Substitutions in a minibinder against the Clp protease adaptor ClpS

The target, ClpS from the Bacteroidota/Chlorobiota group: MPYFPTEHTDTLLAEDTVTGLQSHVILYNDDEHTIEEVVVQIVLATGYSFPYAMKLTMAVHTSGKETVFTGTISDCLRVASVLQEIQLQTEIVF

The starting binder, 81 residues long: SLEEKARKVFEEVIKDTGLNPRLEFIRVIDKGKLIINALVIFEKGGRKSAFLQRVELVDESEQEEILEEFRNWLKKVIERQ

Co-folded model of the target and the binder:
């Protein structure tokens, strides 16, 4: 039986359903990854097209950060976890 | 456990910052593999933001490296606040 404190996870999910209609994943720029690595990882995390993932990647590079996904808190956690596979820096706003 | 050690690192890093974030661990199944994600949550005026760091289950010989990575990551997160 998995034991994270399930109350903590349940609290996050309950807040997503009660307090907000949408959550967001923000991706931060870094100097540790090539543009190509970031684009591929966004596609893997979101299923977006390569051209759209490229547009988001360039926005992150230019602006320092960019919203790369909007959805439920559960989906945002999943997207952020995939981005973290290569140590990209993310924030979830909810 | 690694989670207990990570929580101690969290407490050490945040204690003198004037910040009061929460630390949560979330299990995710990814490609059939169980992944543990550390989530550091800040609240400002009813808005919440969370910063996620992937913490995989590893053998004991790699735990110190993982904990140092977590510490450095958390310092960067705090700097963004």
């Amino acid at each position: 039986m998995p034991y994270f404190p399930t109350e903590h996870t349940d609290t996050l999910l309950a807040e997503d359903t009660v307090t907000g209609l949408q959550s967001h994943v923000i991706l931060y720029n870094d100097d540790e990854h090539t543009i190509e690595e970031v684009v591929v990882q966004i596609v893997l995390a979101t299923g977006y097209s390569f051209p759209y993932a490229m547009k988001l990647t360039m926005a992150v590079h230019t602006s320092g950060k960019e919203t790369v996904f909007t959805g439920t808190i559960s989906d945002c956690l999943r997207v952020a976890s995939v981005l973290q596979e290569i140590q990209l820096q993310t924030e979830i706003v909810f | 456990s690694l989670e207990e050690k990570a929580r101690k690192v969290f407490e050490e890093v945040i204690k003198d910052t004037g910040l009061n974030p929460r630390l949560e661990f979330i299990r995710v199944i990814d490609k059939g593999k169980l992944i543990i994600n550390a989530l550091v949550i800040f609240e400002k005026g009813g808005r919440k933001s969370a910063f996620l760091q992937r913490v995989e289950l590893v053998d004991e010989s790699e735990q110190e490296e993982i904990l140092e990575e977590f510490r450095n990551w958390l310092k960067k997160v705090i700097e963004r606040q």

The binder lays its third strand alongside the target strand T90 to F94. Its sheet also covers the target helix carrying L77, A80, S81, Q84 and E85, and reaches H8 and L12 near the target's N-terminus. Every structure and binding outcome here comes from computation rather than measurement. Substitutions are always in the binder, and each mutant is made from the baseline, the best design so far.

We begin with K48I. K48, on the third strand, forms a salt bridge with target E15 and both packs against and pairs backbones with target F94. Relative to the baseline, the substitution makes the predicted interaction weaker. Isoleucine touches target L12 and F94, but the salt bridge and backbone hydrogen bond are gone, and grease alone apparently cannot compensate.

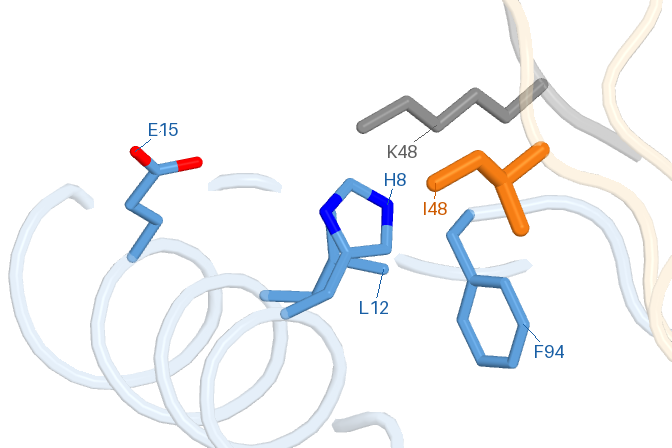
K48I near target H8, L12, E15 and F94, with the old side chain gray, the new one orange and target residues blue. Dashes in these pictures mark polar contacts in a single prediction; some don't hold up in repeat predictions, and the text doesn't count them.

R22Q changes a first-strand residue with no persistent target contact. It produces equivalent predicted binding, so the baseline stands. Glutamine stays clear of the target too, which probably explains the indifference.

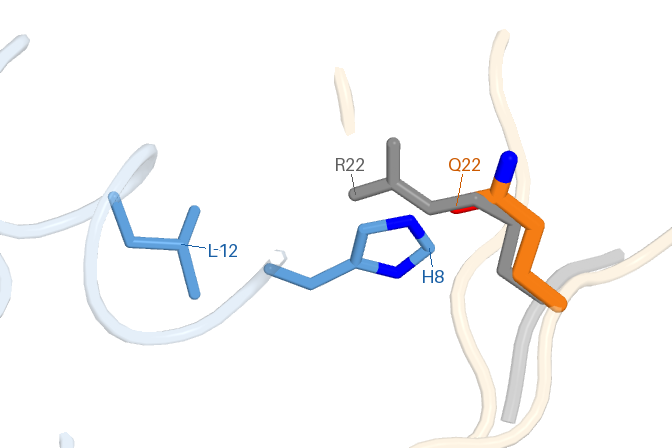
R22Q with target H8 and L12.

K48Y returns to the lysine that touches target E15 and F94. The predicted result is a gain, and this mutant becomes the baseline. Tyrosine gives up the salt bridge, as isoleucine does, but keeps both the backbone bond and the packing with F94. An aromatic ring seems to suit that phenylalanine while preserving the strand pairing.

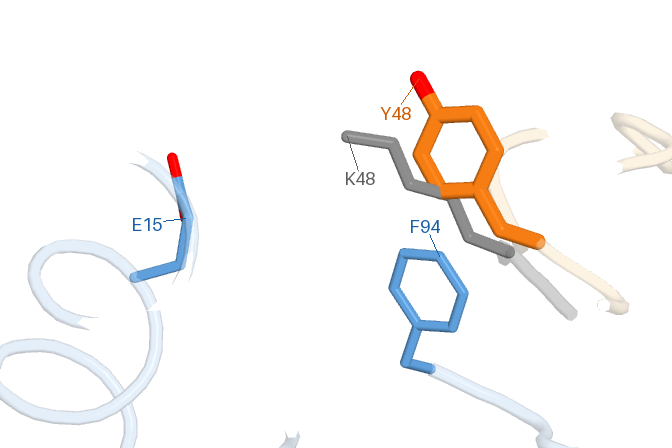
K48Y with target E15 and F94.

L52T replaces a third-strand leucine resting on target Q84. The modelled interaction becomes far weaker. Threonine hydrogen-bonds to target Q84 and T90, but the binder shifts and its N37 loses a hydrogen bond to target S81. The spot probably needs leucine's nonpolar bulk more than added polar bonds.

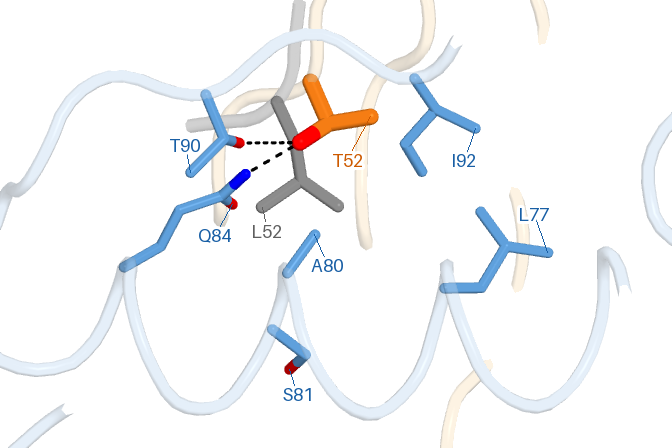
L52T among target L77, A80, S81, Q84, T90 and I92.

I41M alters a second-strand residue that has no lasting target contact in this baseline. It gives looser predicted binding. Methionine reaches target L12, so the contacts do not explain the loss; perhaps the sheet prefers a β-branched residue here.

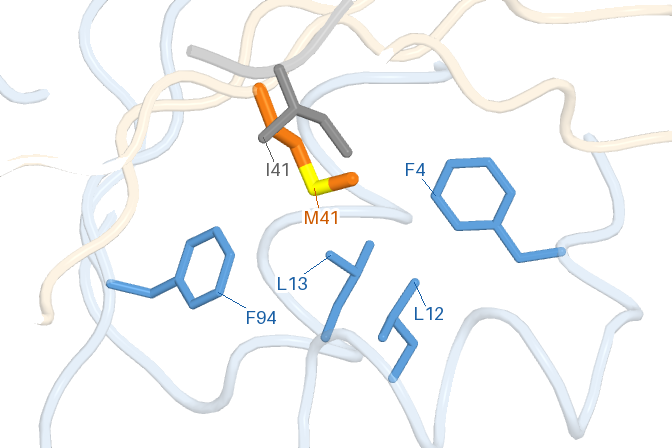
I41M with target F4, L12, L13 and F94.

A50K changes the alanine whose backbone pairs with target I92. The prediction is a large loss, and no reliable complex emerges. A long, charged side chain may simply not fit where the two strands meet.

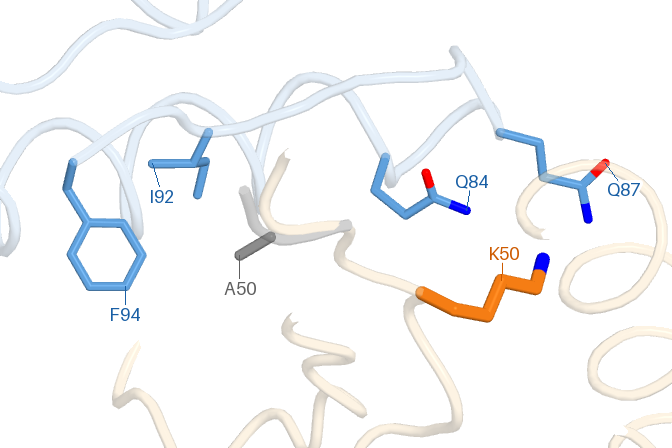
A50K laid onto the baseline pose, with target Q84, Q87, I92 and F94.

A50D and E69A come together, changing that same alanine and a second-helix glutamate that grazes target Q87. They make the predicted interaction far weaker, again without a dependable pose. The effects cannot be separated, but with A50K in mind I suspect position 50 tolerates neither charge nor extra size.

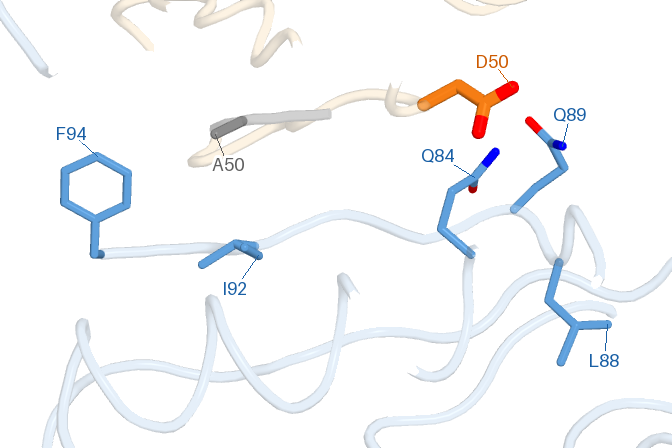
A50D laid onto the baseline pose, with target Q84, L88, Q89, I92 and F94.

D59P sits in a loop that does not engage the target. It produces tighter predicted binding and joins the baseline. Proline makes no contact either, though the pose shifts. It may stiffen the loop, but the contacts offer no explanation.

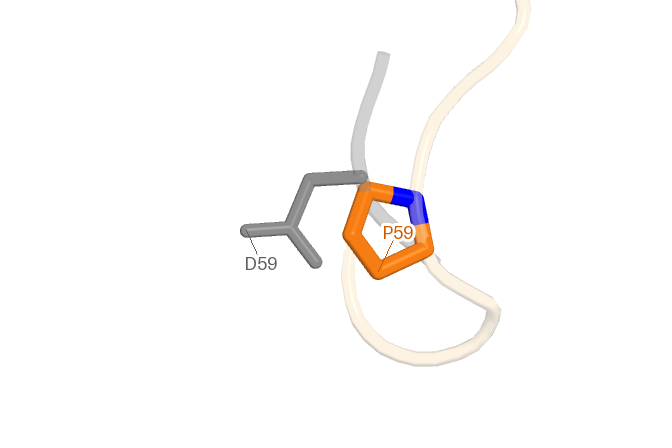
D59P, with the old binder laid onto the new pose and no target residue close enough to draw.

Next, R22S is paired with R54E. R22 now brushes target H8, while R54, on the third strand, packs against target E85 and forms a salt bridge with it. The computed outcome is a large loss. S22 makes no lasting contact, E54 touches target Q84 without the bridge, and the shifted binder loses contacts with target L77 and S81. Placing an acid beside E85 is the likely culprit, though it is not tested alone.

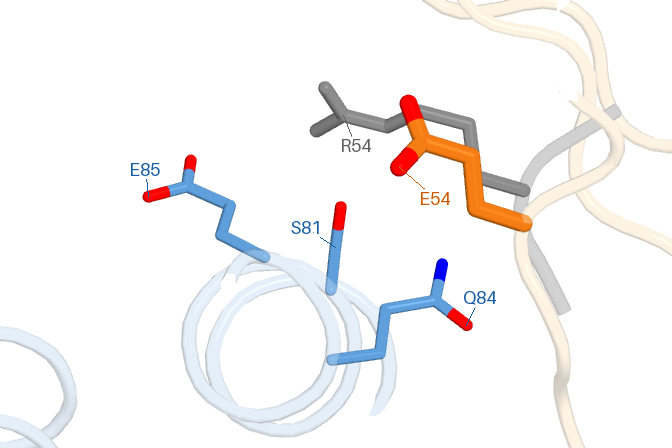
R54E with target S81, Q84 and E85.

Y48K puts lysine back in place of the tyrosine lying against target F94. The predicted interaction is weaker than the baseline's. The salt bridge to target E15 returns and the backbone bond stays, so the ring appears to be worth more than the charge pair.

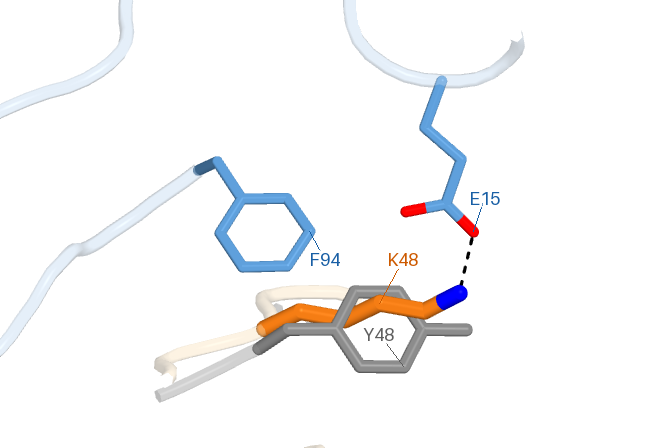
Y48K with target E15 and F94.

Q53I removes a third-strand glutamine that hydrogen-bonds to target Q84. It yields looser modelled binding. Isoleucine only skims Q84, and a branched hydrocarbon may be a poor neighbour for that polar side chain.

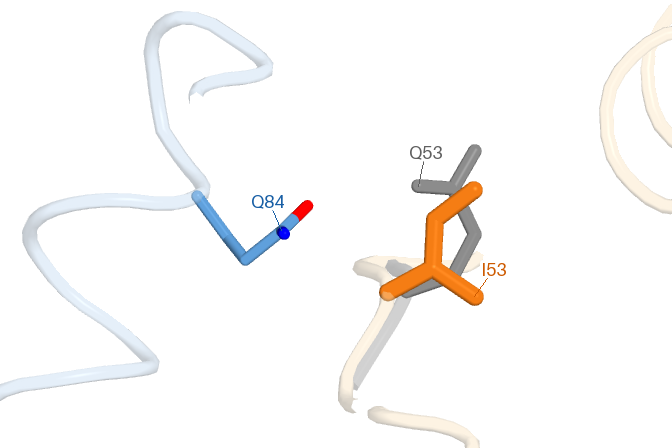
Q53I beside target Q84.

L34R and F51W are made together. L34, on the second strand, is out of contact, and F51, on the third, packs against target E91. The pair is a predicted gain, and both enter the baseline. R34 stays off the target, whereas W51 spreads over target Y28, Q89, T90 and E91, and binder R80 adds a hydrogen bond to Q89. The broader ring is the plausible cause, but a share for L34R cannot be excluded.

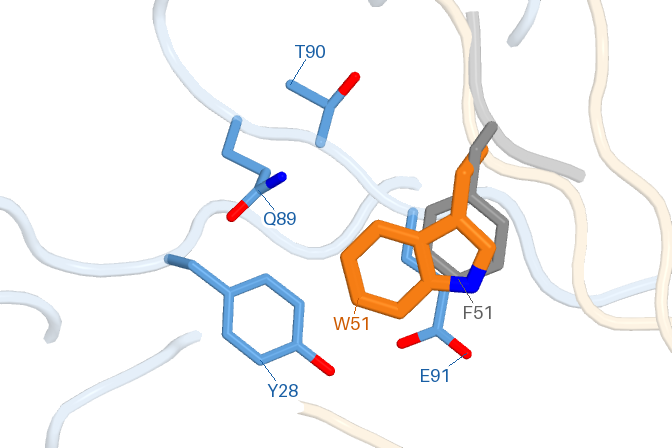
F51W with target Y28, Q89, T90 and E91.

Y48K is now made in this background, where the tyrosine reaches target M1 and P2 as well as F94. It makes the predicted interaction weaker. Lysine holds only F94, with no salt bridge this time, which again suggests that the ring covers this end of the site better.

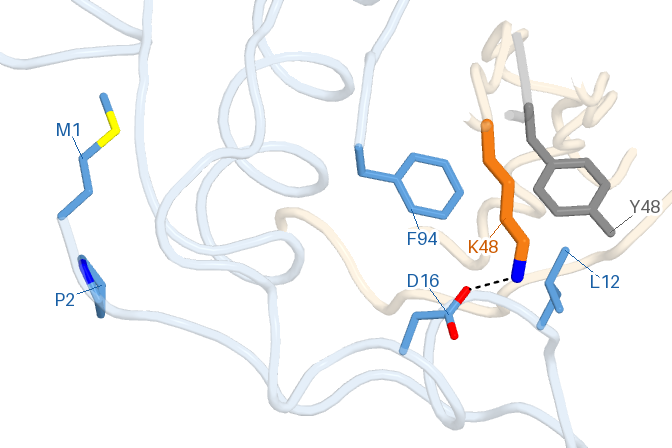
Y48K with target M1, P2, L12, D16 and F94.

E24I is combined with R54E. E24, on the first strand, has no stable contact at this stage, while R54 engages target S81, Q84 and E85. Predicted binding is far looser, and the binder finds no convincing placement. Both mutants carrying R54E fare badly, consistent with repulsion from E85, although each has a second substitution.

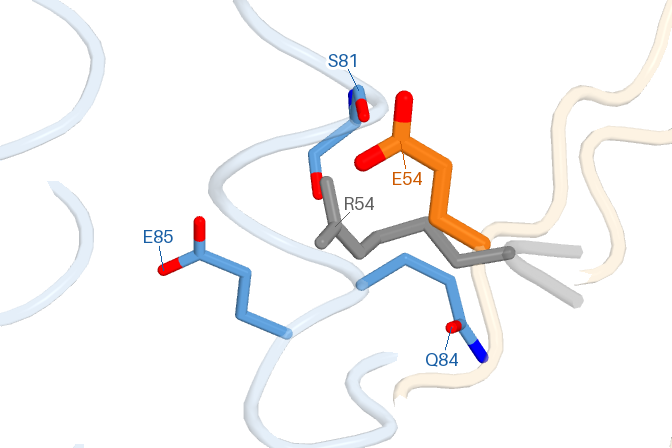
R54E laid onto the baseline pose, with target S81, Q84 and E85.

I26V and I35E change a first-strand isoleucine that packs against target L77 and a second-strand one that just reaches target S81. The prediction is essentially no change, and neither is kept. V26 touches target T9 instead, and E35 makes no lasting contact. Binder N37 loses its bond to S81, but binder V28 packs there and binder D30 no longer sits near the like charge of target E85, so the effects may cancel.

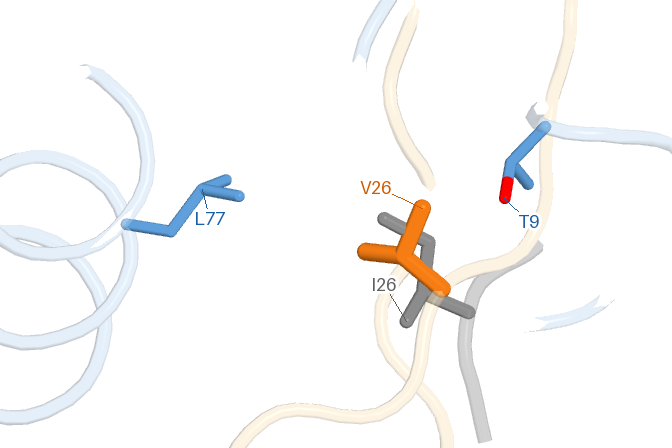
I26V with target T9 and L77.

R47W replaces a third-strand arginine in light contact with target V93 and F94. The predicted interaction becomes far weaker, with no trustworthy pose to inspect. So light a contact hardly accounts for this; perhaps the bulky ring disturbs the end of the paired strands.

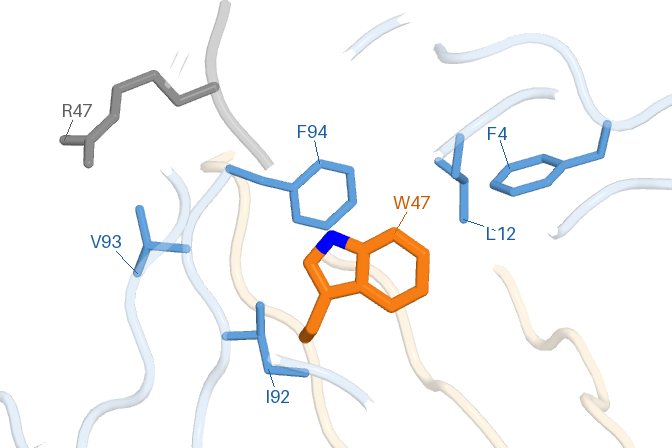
R47W laid onto the baseline pose, with target F4, L12, I92, V93 and F94.

Q53K revisits the glutamine hydrogen-bonded to target Q84. It produces tighter predicted binding and becomes the baseline. Lysine only grazes target Q84 and Q87, while binder E24 and I26 pick up packing on target H8 and T9. Since lysine and isoleucine both give up the hydrogen bond, that bond cannot be decisive. A flexible, polar side chain may be what suits, perhaps helped by positive charge on an acidic target.

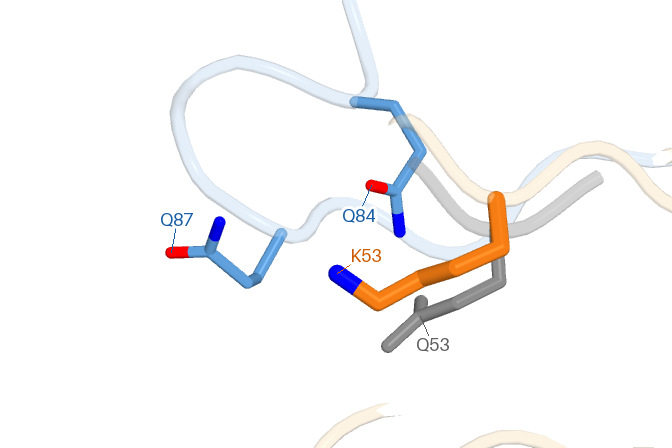
Q53K with target Q84 and Q87.

The best design overall carries L34R, K48Y, F51W, Q53K and D59P. It is predicted to bind far better than the start, with a confidently modelled interface.

Its sequence: SLEEKARKVFEEVIKDTGLNPRLEFIRVIDKGKRIINALVIFEKGGRYSAWLKRVELVPESEQEEILEEFRNWLKKVIERQ

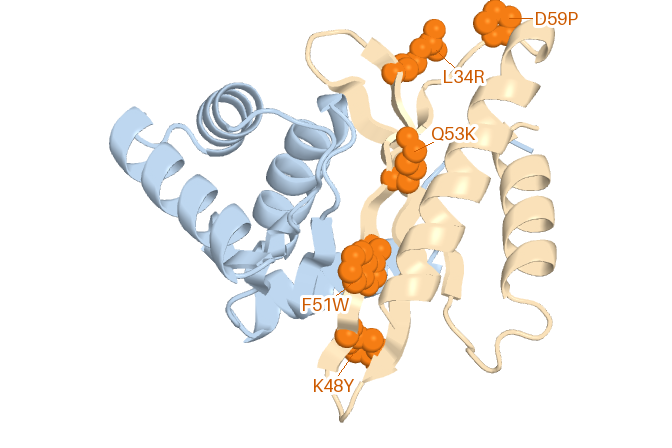
The final complex, with the target pale blue, the binder pale orange and side chains that differ from the start as orange spheres.

The predictions favor a binder whose third strand carries the interface, pairing through positions 48 and 50 with target F94 and I92. They favor tyrosine at 48, small alanine at 50, leucine at 52 against the target helix, and arginine at 54 facing target E85. Tryptophan at 51, covering target Y28 and Q89 to E91, also looks good, though it arrives together with R34. Lysine at 53 and proline at 59 help in the models with little or no direct contact. Binder I26, N37 and L39 support the interface at target L77 and S81, with some apparent latitude at 26.

The models argue against charged, larger residues at 50, threonine at 52, isoleucine at 48 or 53, tryptophan at 47, methionine at 41 and, probably, an acid at 54. An added salt bridge or hydrogen bond is no guarantee here; the predictions tend to prefer intact strand pairing with well-fitted packing around it.